Side-chain edits in a nanobody against a Chryseobacterium NTF2 family protein

A tryptophan, the only one in the target sequence, lay on a strand at the site studied here, in a surface that mixed aromatic, aliphatic and charged side chains. The target was a nuclear transport factor 2 family protein from Chryseobacterium, possibly a single domain of it, and the binder was a nanobody. Every structure and every verdict on binding below came from computation, and none from experiment.

Target sequence: MKNADTIMIKSVFADNAILQTITKSDVVKTEKLQNFLSSFSKLSKNDADEKIKFEAINIDGNLASVFTPYEFYYKGKFSHCGANSFQLVKQNNVWKIQYLIDTRRTNCNK

Starting nanobody: EVQLVESGGGLVQPGGSLRLSCVGSGRTLLFLTMGWYRQAPGQEPEFLARISLFGFTRYADSVKGRFTISRDLAKSTVYLQMDYLKPEDTAVYYCNAESFDQPTPAWGQGTQVTVSS

Structure prediction before any mutation:
């Protein structure tokens, strides 16, 4: 069921990956991967949609830096936007997330 | 390189159902977003549905409520369940996959769906 999806999604993260969010108070919070995955599992069942754009991609061998502005829609209606900043590593010919930090806001004309 | 193969198309009567499958092969790609499009002769491709790596889904208004996208990541397969089919749904159905490290989406060969009496 969704356990198999969670296992596969977890596999795209490096073993020591760091996940963070910049909050409205300019505080950086670190999330545990399990909590992150649980939140996505719940959201995916509620007609949520995330549109991402690969705005900046820099690749040097087994390193990639990827910046993705995103818009999030809930039940067809705009909810919020932000950006993801990824640092990716290629290990055994597979790209994995080593670091992810994101923002979230409702003023989305930038 | 990701290769995609659609299956499950065929002839169905109006009001019927079909489930399309799209099996991906090749290397596992980060940010693999998979979707379904269709194209009738002489028409531009029409977006139908997509599912992101994290399971977020989106549907075109023309199929919302009738079509359901789903996946099995362990099998590298995405599905399109199509219910209450109409003659207007007659088209070749294509799946695609997007990844950050490839400049264009990968596309399958297509599977024909014909809704007719």

Residues were numbered sequentially along each chain, without an antibody numbering scheme. All edits were in the nanobody, and each mutant was built from and compared with the working design, the best one found up to that point. At the outset this was the starting nanobody, which the model could not place on the target with confidence.

The first mutant combined F56L in CDR2 with F100Y in CDR3, and predicted binding was essentially unchanged. One edit exchanged an aromatic ring for a smaller branched side chain, and the other added a hydroxyl to a ring. Neither parent nor mutant had a reliable pose, so there were no contacts to compare, and the starting nanobody was kept.

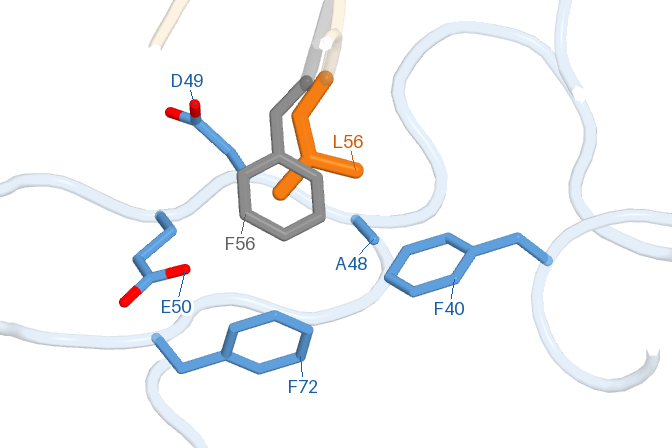
F56L near target F40, D49, E50 and F72, with the old binder laid onto the new pose; in the close-ups the old side chain is gray, the new one orange and the target's residues blue. The close-ups each come from a single predicted structure, whose polar contacts are dashed; the text counts only contacts that most of the models share.

With L30F in CDR1 and R50Y in CDR2, the nanobody was about as likely to bind as before, by the model. Both edits introduced aromatic rings, and R50Y also removed a positive charge. The placement stayed uncertain, and the pair was set aside.

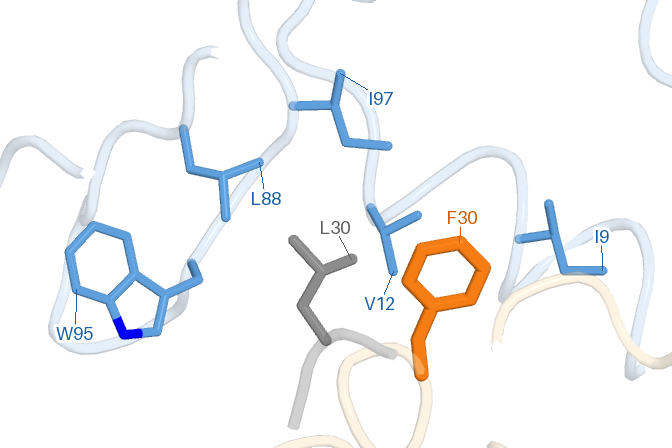
L30F with target I9, V12, L88, W95 and I97.

Pairing R50F in CDR2 with S99G in CDR3 was predicted to impair binding. A charged side chain became a purely hydrophobic one, while glycine probably made the CDR3 backbone more flexible. Without a trustworthy pose on either side, the decline could not be traced to a contact or to one edit.

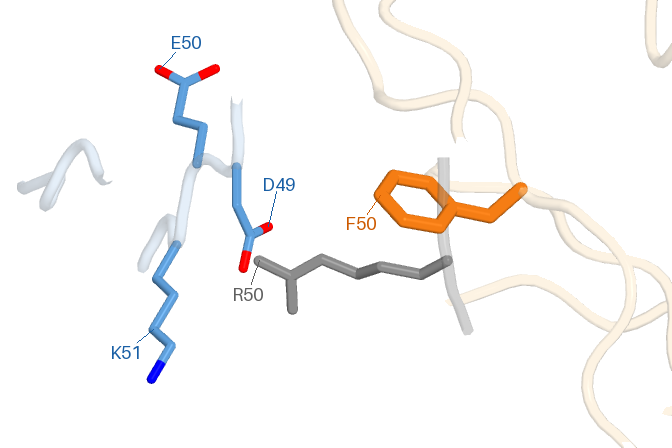
R50F beside target D49, E50 and K51.

The mutant carrying F31L in CDR1 and R58I in CDR2 left the expected affinity about where it was. Aliphatic side chains replaced a ring and a positive charge, but the model still found no convincing arrangement for the complex. Neither edit was retained.

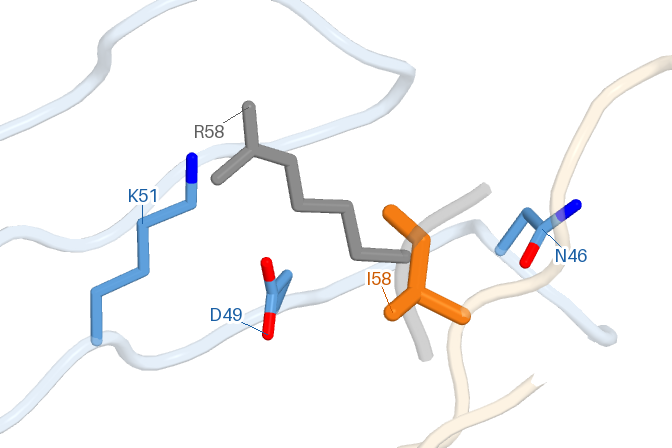
R58I beside target N46, D49 and K51.

F54L and F56D, both in CDR2, together gave a poorer predicted binder. The loop lost aromatic surface and acquired a negative charge, which may have made it less suited to burial. With the pose still unresolved, this remained a conjecture, and the starting nanobody stayed in place.

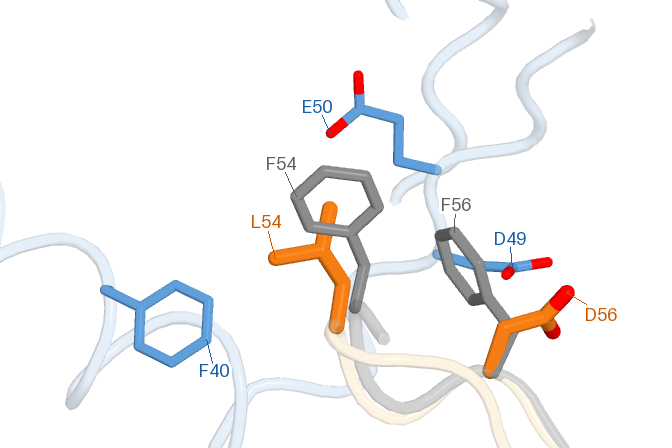
F54L and F56D near target F40, D49 and E50, with the old binder laid onto the new pose.

T28N in CDR1, made together with F100L in CDR3, was expected to enhance affinity. Where the parent had no dependable contacts, the mutant settled into a defined pose. Binder N28 hydrogen-bonded to target K90 and W95 and lay against the tryptophan, while binder L100 nestled against target L88 and W95. An amide can both donate and accept hydrogen bonds, and leucine suits a hydrophobic strand surface, so either edit could have contributed. Both were carried forward in the new working design.

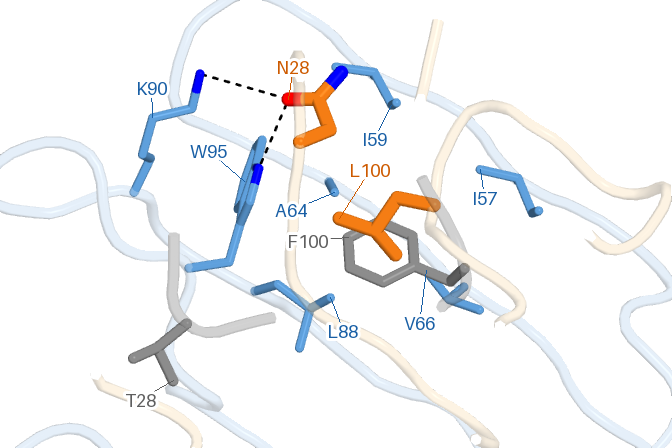
T28N and F100L with target I57, I59, A64, V66, L88, K90 and W95.

Adding G55W in CDR2 and D101F in CDR3 made the nanobody less likely to bind, by the model. Binder G55 had only grazed target F40, and binder D101 had held no consistent contact. After the edits the pose was no longer reliable. Sparse contact evidently did not guarantee room for a large ring, and the glycine may also have allowed a loop shape that tryptophan could not, although the two edits were not separated. The mutant was discarded.

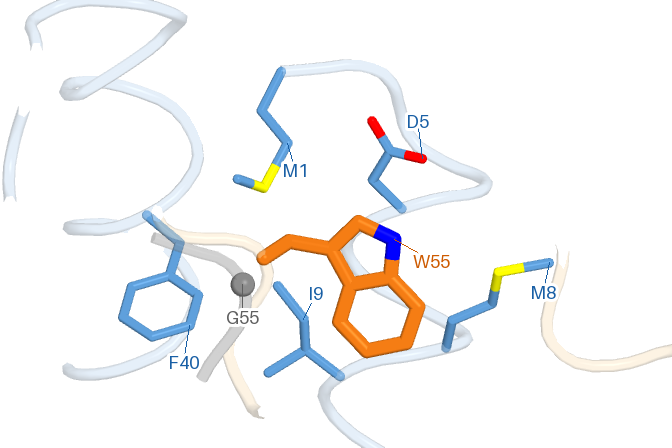
G55W with target M1, D5, M8, I9 and F40.

R50Y, now made alone in CDR2, was predicted to impair binding. Binder R50 had formed a salt bridge with target D49, which neutral tyrosine could not reproduce, and the mutant lost its defined placement. The charge pair therefore seemed useful in this background. The same edit had been part of a neutral pair earlier, when there was no established interface to disturb. Arginine was kept.

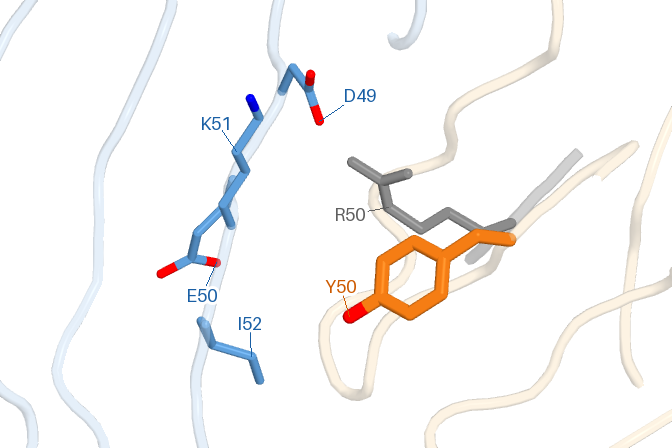
R50Y beside target D49, E50, K51 and I52.

The single CDR3 edit L100M was expected to reduce affinity. The leucine had rested against target L88 and W95, whereas with methionine the model could no longer position the nanobody securely. Both side chains are hydrophobic, but methionine is unbranched and more flexible. This suggested that the patch responded to shape as well as hydrophobicity, and leucine stayed.

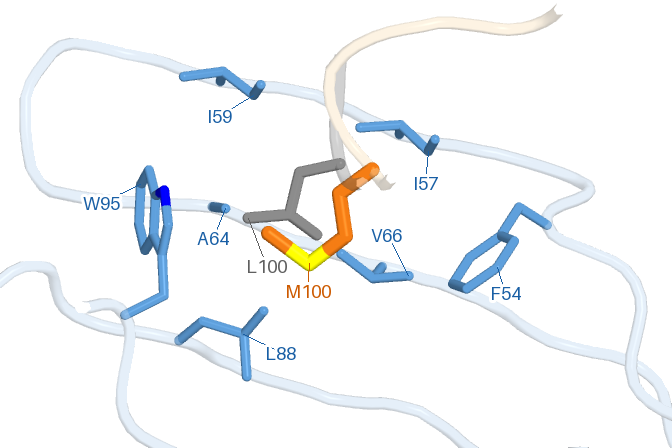
L100M with target F54, I57, I59, A64, V66, L88 and W95.

A mutant with E98A and L100N, both in CDR3, was a poorer predicted binder. Binder E98 had lain against target F54, and binder L100 against target L88 and W95; no reliable pose survived their replacement. Alanine probably offered too little reach, and asparagine put a polar amide where a nonpolar side chain had fitted. Either could account for the result, and neither was kept.

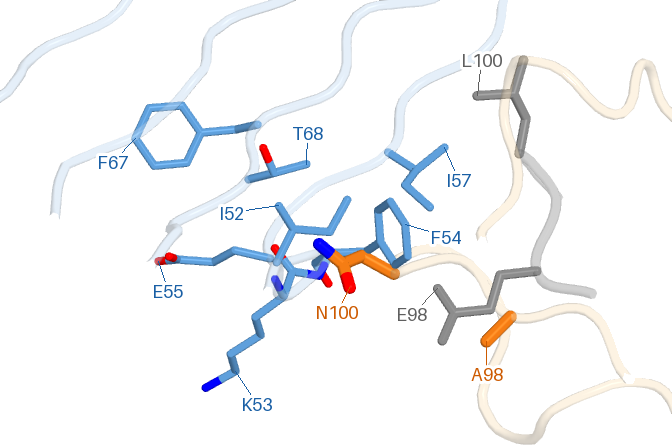
E98A and L100N near target I52, F54, I57, F67 and T68, with the mutant laid onto the earlier design's pose.

F54S in CDR2 was predicted to impair binding severely. Binder F54 had sat within an aromatic cluster formed by target F13, F36, F40 and F86, and with serine the complex became uncertain. Because the edit was made alone, it gave direct evidence that the position mattered to the model. A small polar side chain presumably left the hydrophobic pocket unfilled. The working design was unchanged.

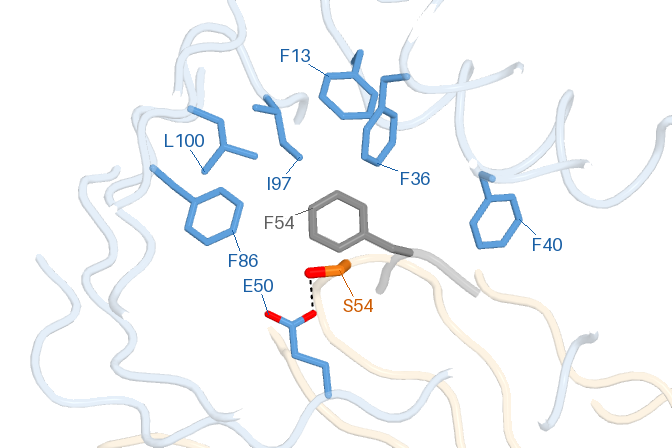
F54S with target F13, F36, F40, E50, F86, I97 and L100.

With N28D in CDR1 and L53Y in CDR2, the model judged binding less likely. Binder N28 had hydrogen-bonded to target K90 and W95, and binder L53 had lightly brushed target F86 and I97; the mutant had no dependable pose. Aspartate might have seemed a good partner for the lysine, but it gives up the amide's donor group and costs more to bury. Tyrosine may also have crowded the pocket's edge. The causes could not be distinguished, and both edits were dropped.

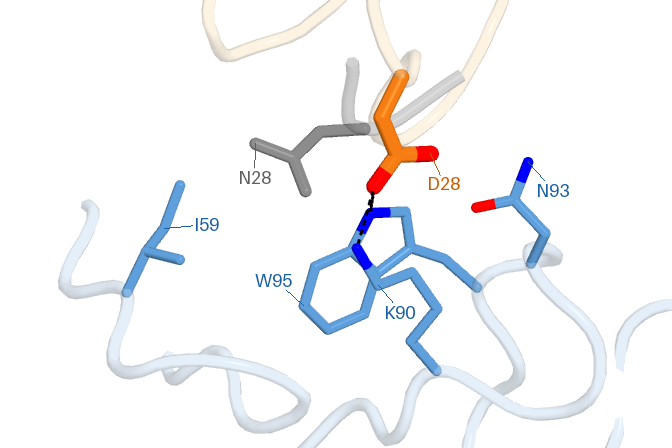
N28D with target I59, K90, N93 and W95.

The neighbouring CDR2 edits L53K and F54W were expected to reduce affinity. The light contact of binder L53 with target F86 and I97, and the seating of binder F54 in the aromatic cluster, gave way to an uncertain placement. Lysine brought a charge to a nonpolar surface, and tryptophan may have been too large for the pocket, though neither was tested alone. The working design stood.

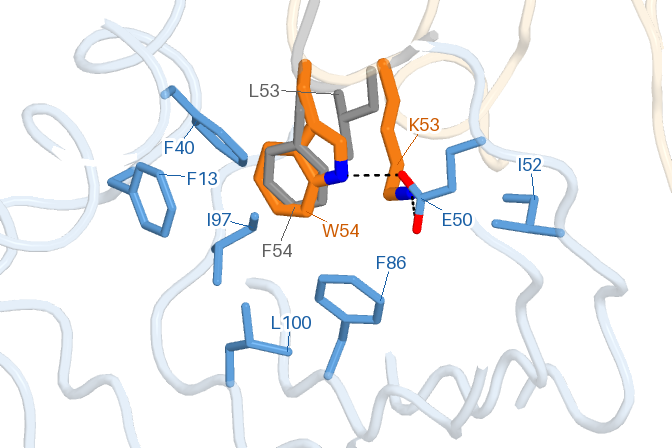
L53K and F54W with target F13, F40, E50, I52, F86, I97 and L100.

F54L in CDR2 and E98L in CDR3 together produced a better predicted binder. Binder L54 kept contact with target F13 and F86, though not with F36 and F40. Binder L98 lay against target F54 as the glutamate had, now offering the ring a wholly nonpolar partner. Elsewhere, binder T33 reached target F54, binder L53 settled against target I97 and binder R58 met target K51. The salt bridge between binder R50 and target D49 disappeared, although binder R58 paired with that aspartate in this design.

The gain may have reflected a better fit across the interface, and neither edit could take sole credit. F54L had earlier belonged to an unfavorable pair, but with F56D and in a different background. This time both leucines entered the working design.

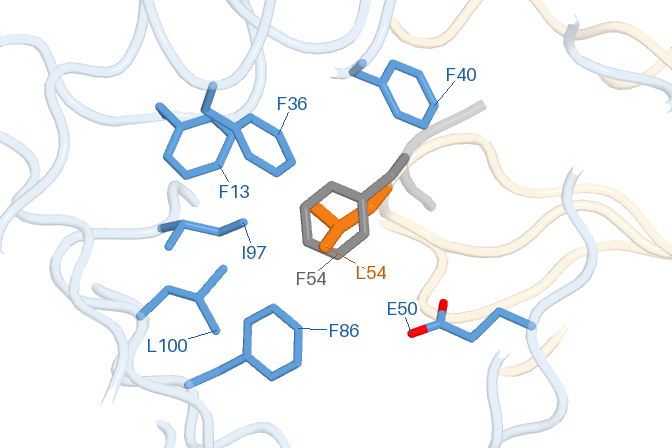
F54L with target F13, F36, F40, E50, F86, I97 and L100.

Introducing L54K and R58K in CDR2 was predicted to impair binding. Binder K54 kept contact with target F86, left F13, and lay against target E50 and L100, making a salt bridge to E50 and a hydrogen bond to target N84. Binder K58 still touched target D49, but lacked the arginine's salt bridge to it, as well as its contact with the like-charged target K51. Binder R50 regained its bridge to target D49, while binder F56 lost target E50 and binder L73 lost target M8. The new polar bonds apparently did not repay these losses and the cost of placing a charge in a largely hydrophobic pocket. Both edits were rejected.

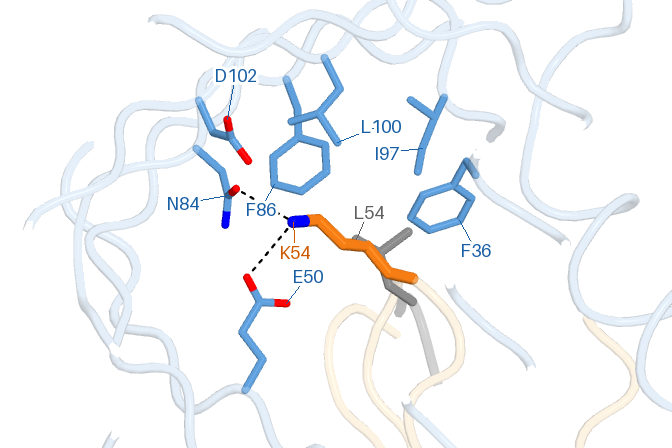
L54K with target F36, E50, N84, F86, I97, L100 and D102.

T33Y, alone in CDR1, was expected to enhance affinity. Like the threonine, the tyrosine lay against target F54, but its ring probably offered a broader surface. New contacts also appeared farther away: binder S52 hydrogen-bonded to target E50, the backbone of binder T57 bonded to the backbone of E50, and framework R71 reached target D5. The edit may thus have helped seat the whole nanobody, and it was retained.

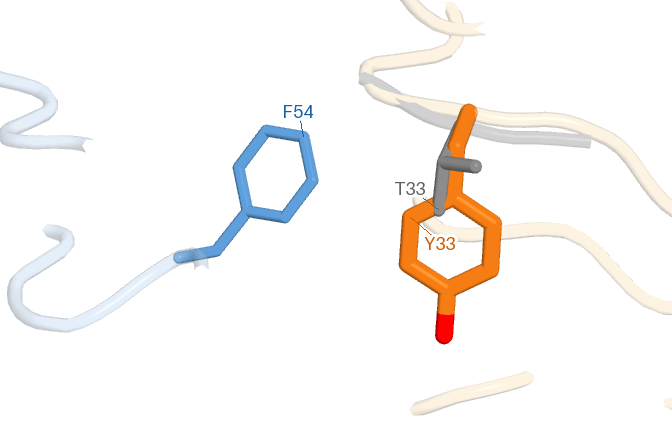
T33Y beside target F54.

This mutant was the best design overall, carrying T28N, T33Y, F54L, E98L and F100L. It was a far better predicted binder than the starting nanobody, although its modelled interface was only moderately confident.

Final nanobody: EVQLVESGGGLVQPGGSLRLSCVGSGRNLLFLYMGWYRQAPGQEPEFLARISLLGFTRYADSVKGRFTISRDLAKSTVYLQMDYLKPEDTAVYYCNALSLDQPTPAWGQGTQVTVSS

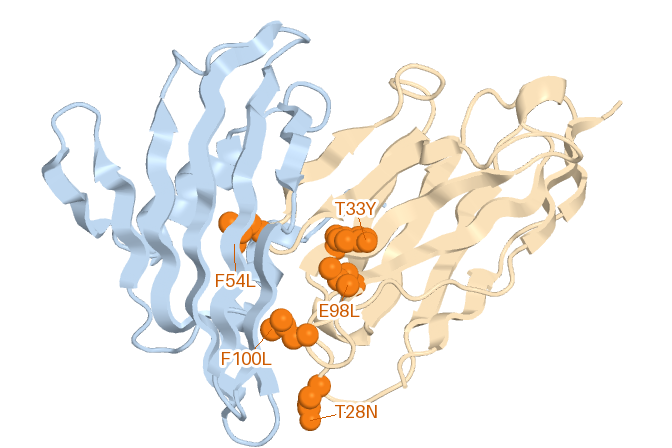
The whole final complex, with the target pale blue, the binder pale orange and side chains that differ from the start as orange spheres.

Taken together, the predictions favored hydrophobic side chains of suitable shape on three neighbouring parts of the target. The pocket of target F13, F36 and F86 took leucine at binder position 54, with phenylalanine also accommodated; binder L53 met target F86 and I97, and binder F56 covered target F40, L43 and F72. Target F54 was served by tyrosine at binder position 33 and leucine at 98, alongside binder L32. The patch of target A64, L88 and W95 favored leucine at binder position 100, with binder L30 also against the tryptophan.

Around these, the modelled complex favored polar partners: binder R58 for target D49, binder S52 and the T57 backbone for target E50, binder R71 for target D5, and binder D101 for target K90 and W95. Binder N28 ended against target V94, so its earlier hydrogen bonds did not appear essential. The predictions argued most clearly against serine at binder position 54, methionine at 100 and, in the background tested, tyrosine at 50. More tentatively, since the edits came in pairs, they disfavored charge at binder positions 53 and 54, larger rings at 53 to 55, a polar side chain at 100 and loss of the aspartate at 101.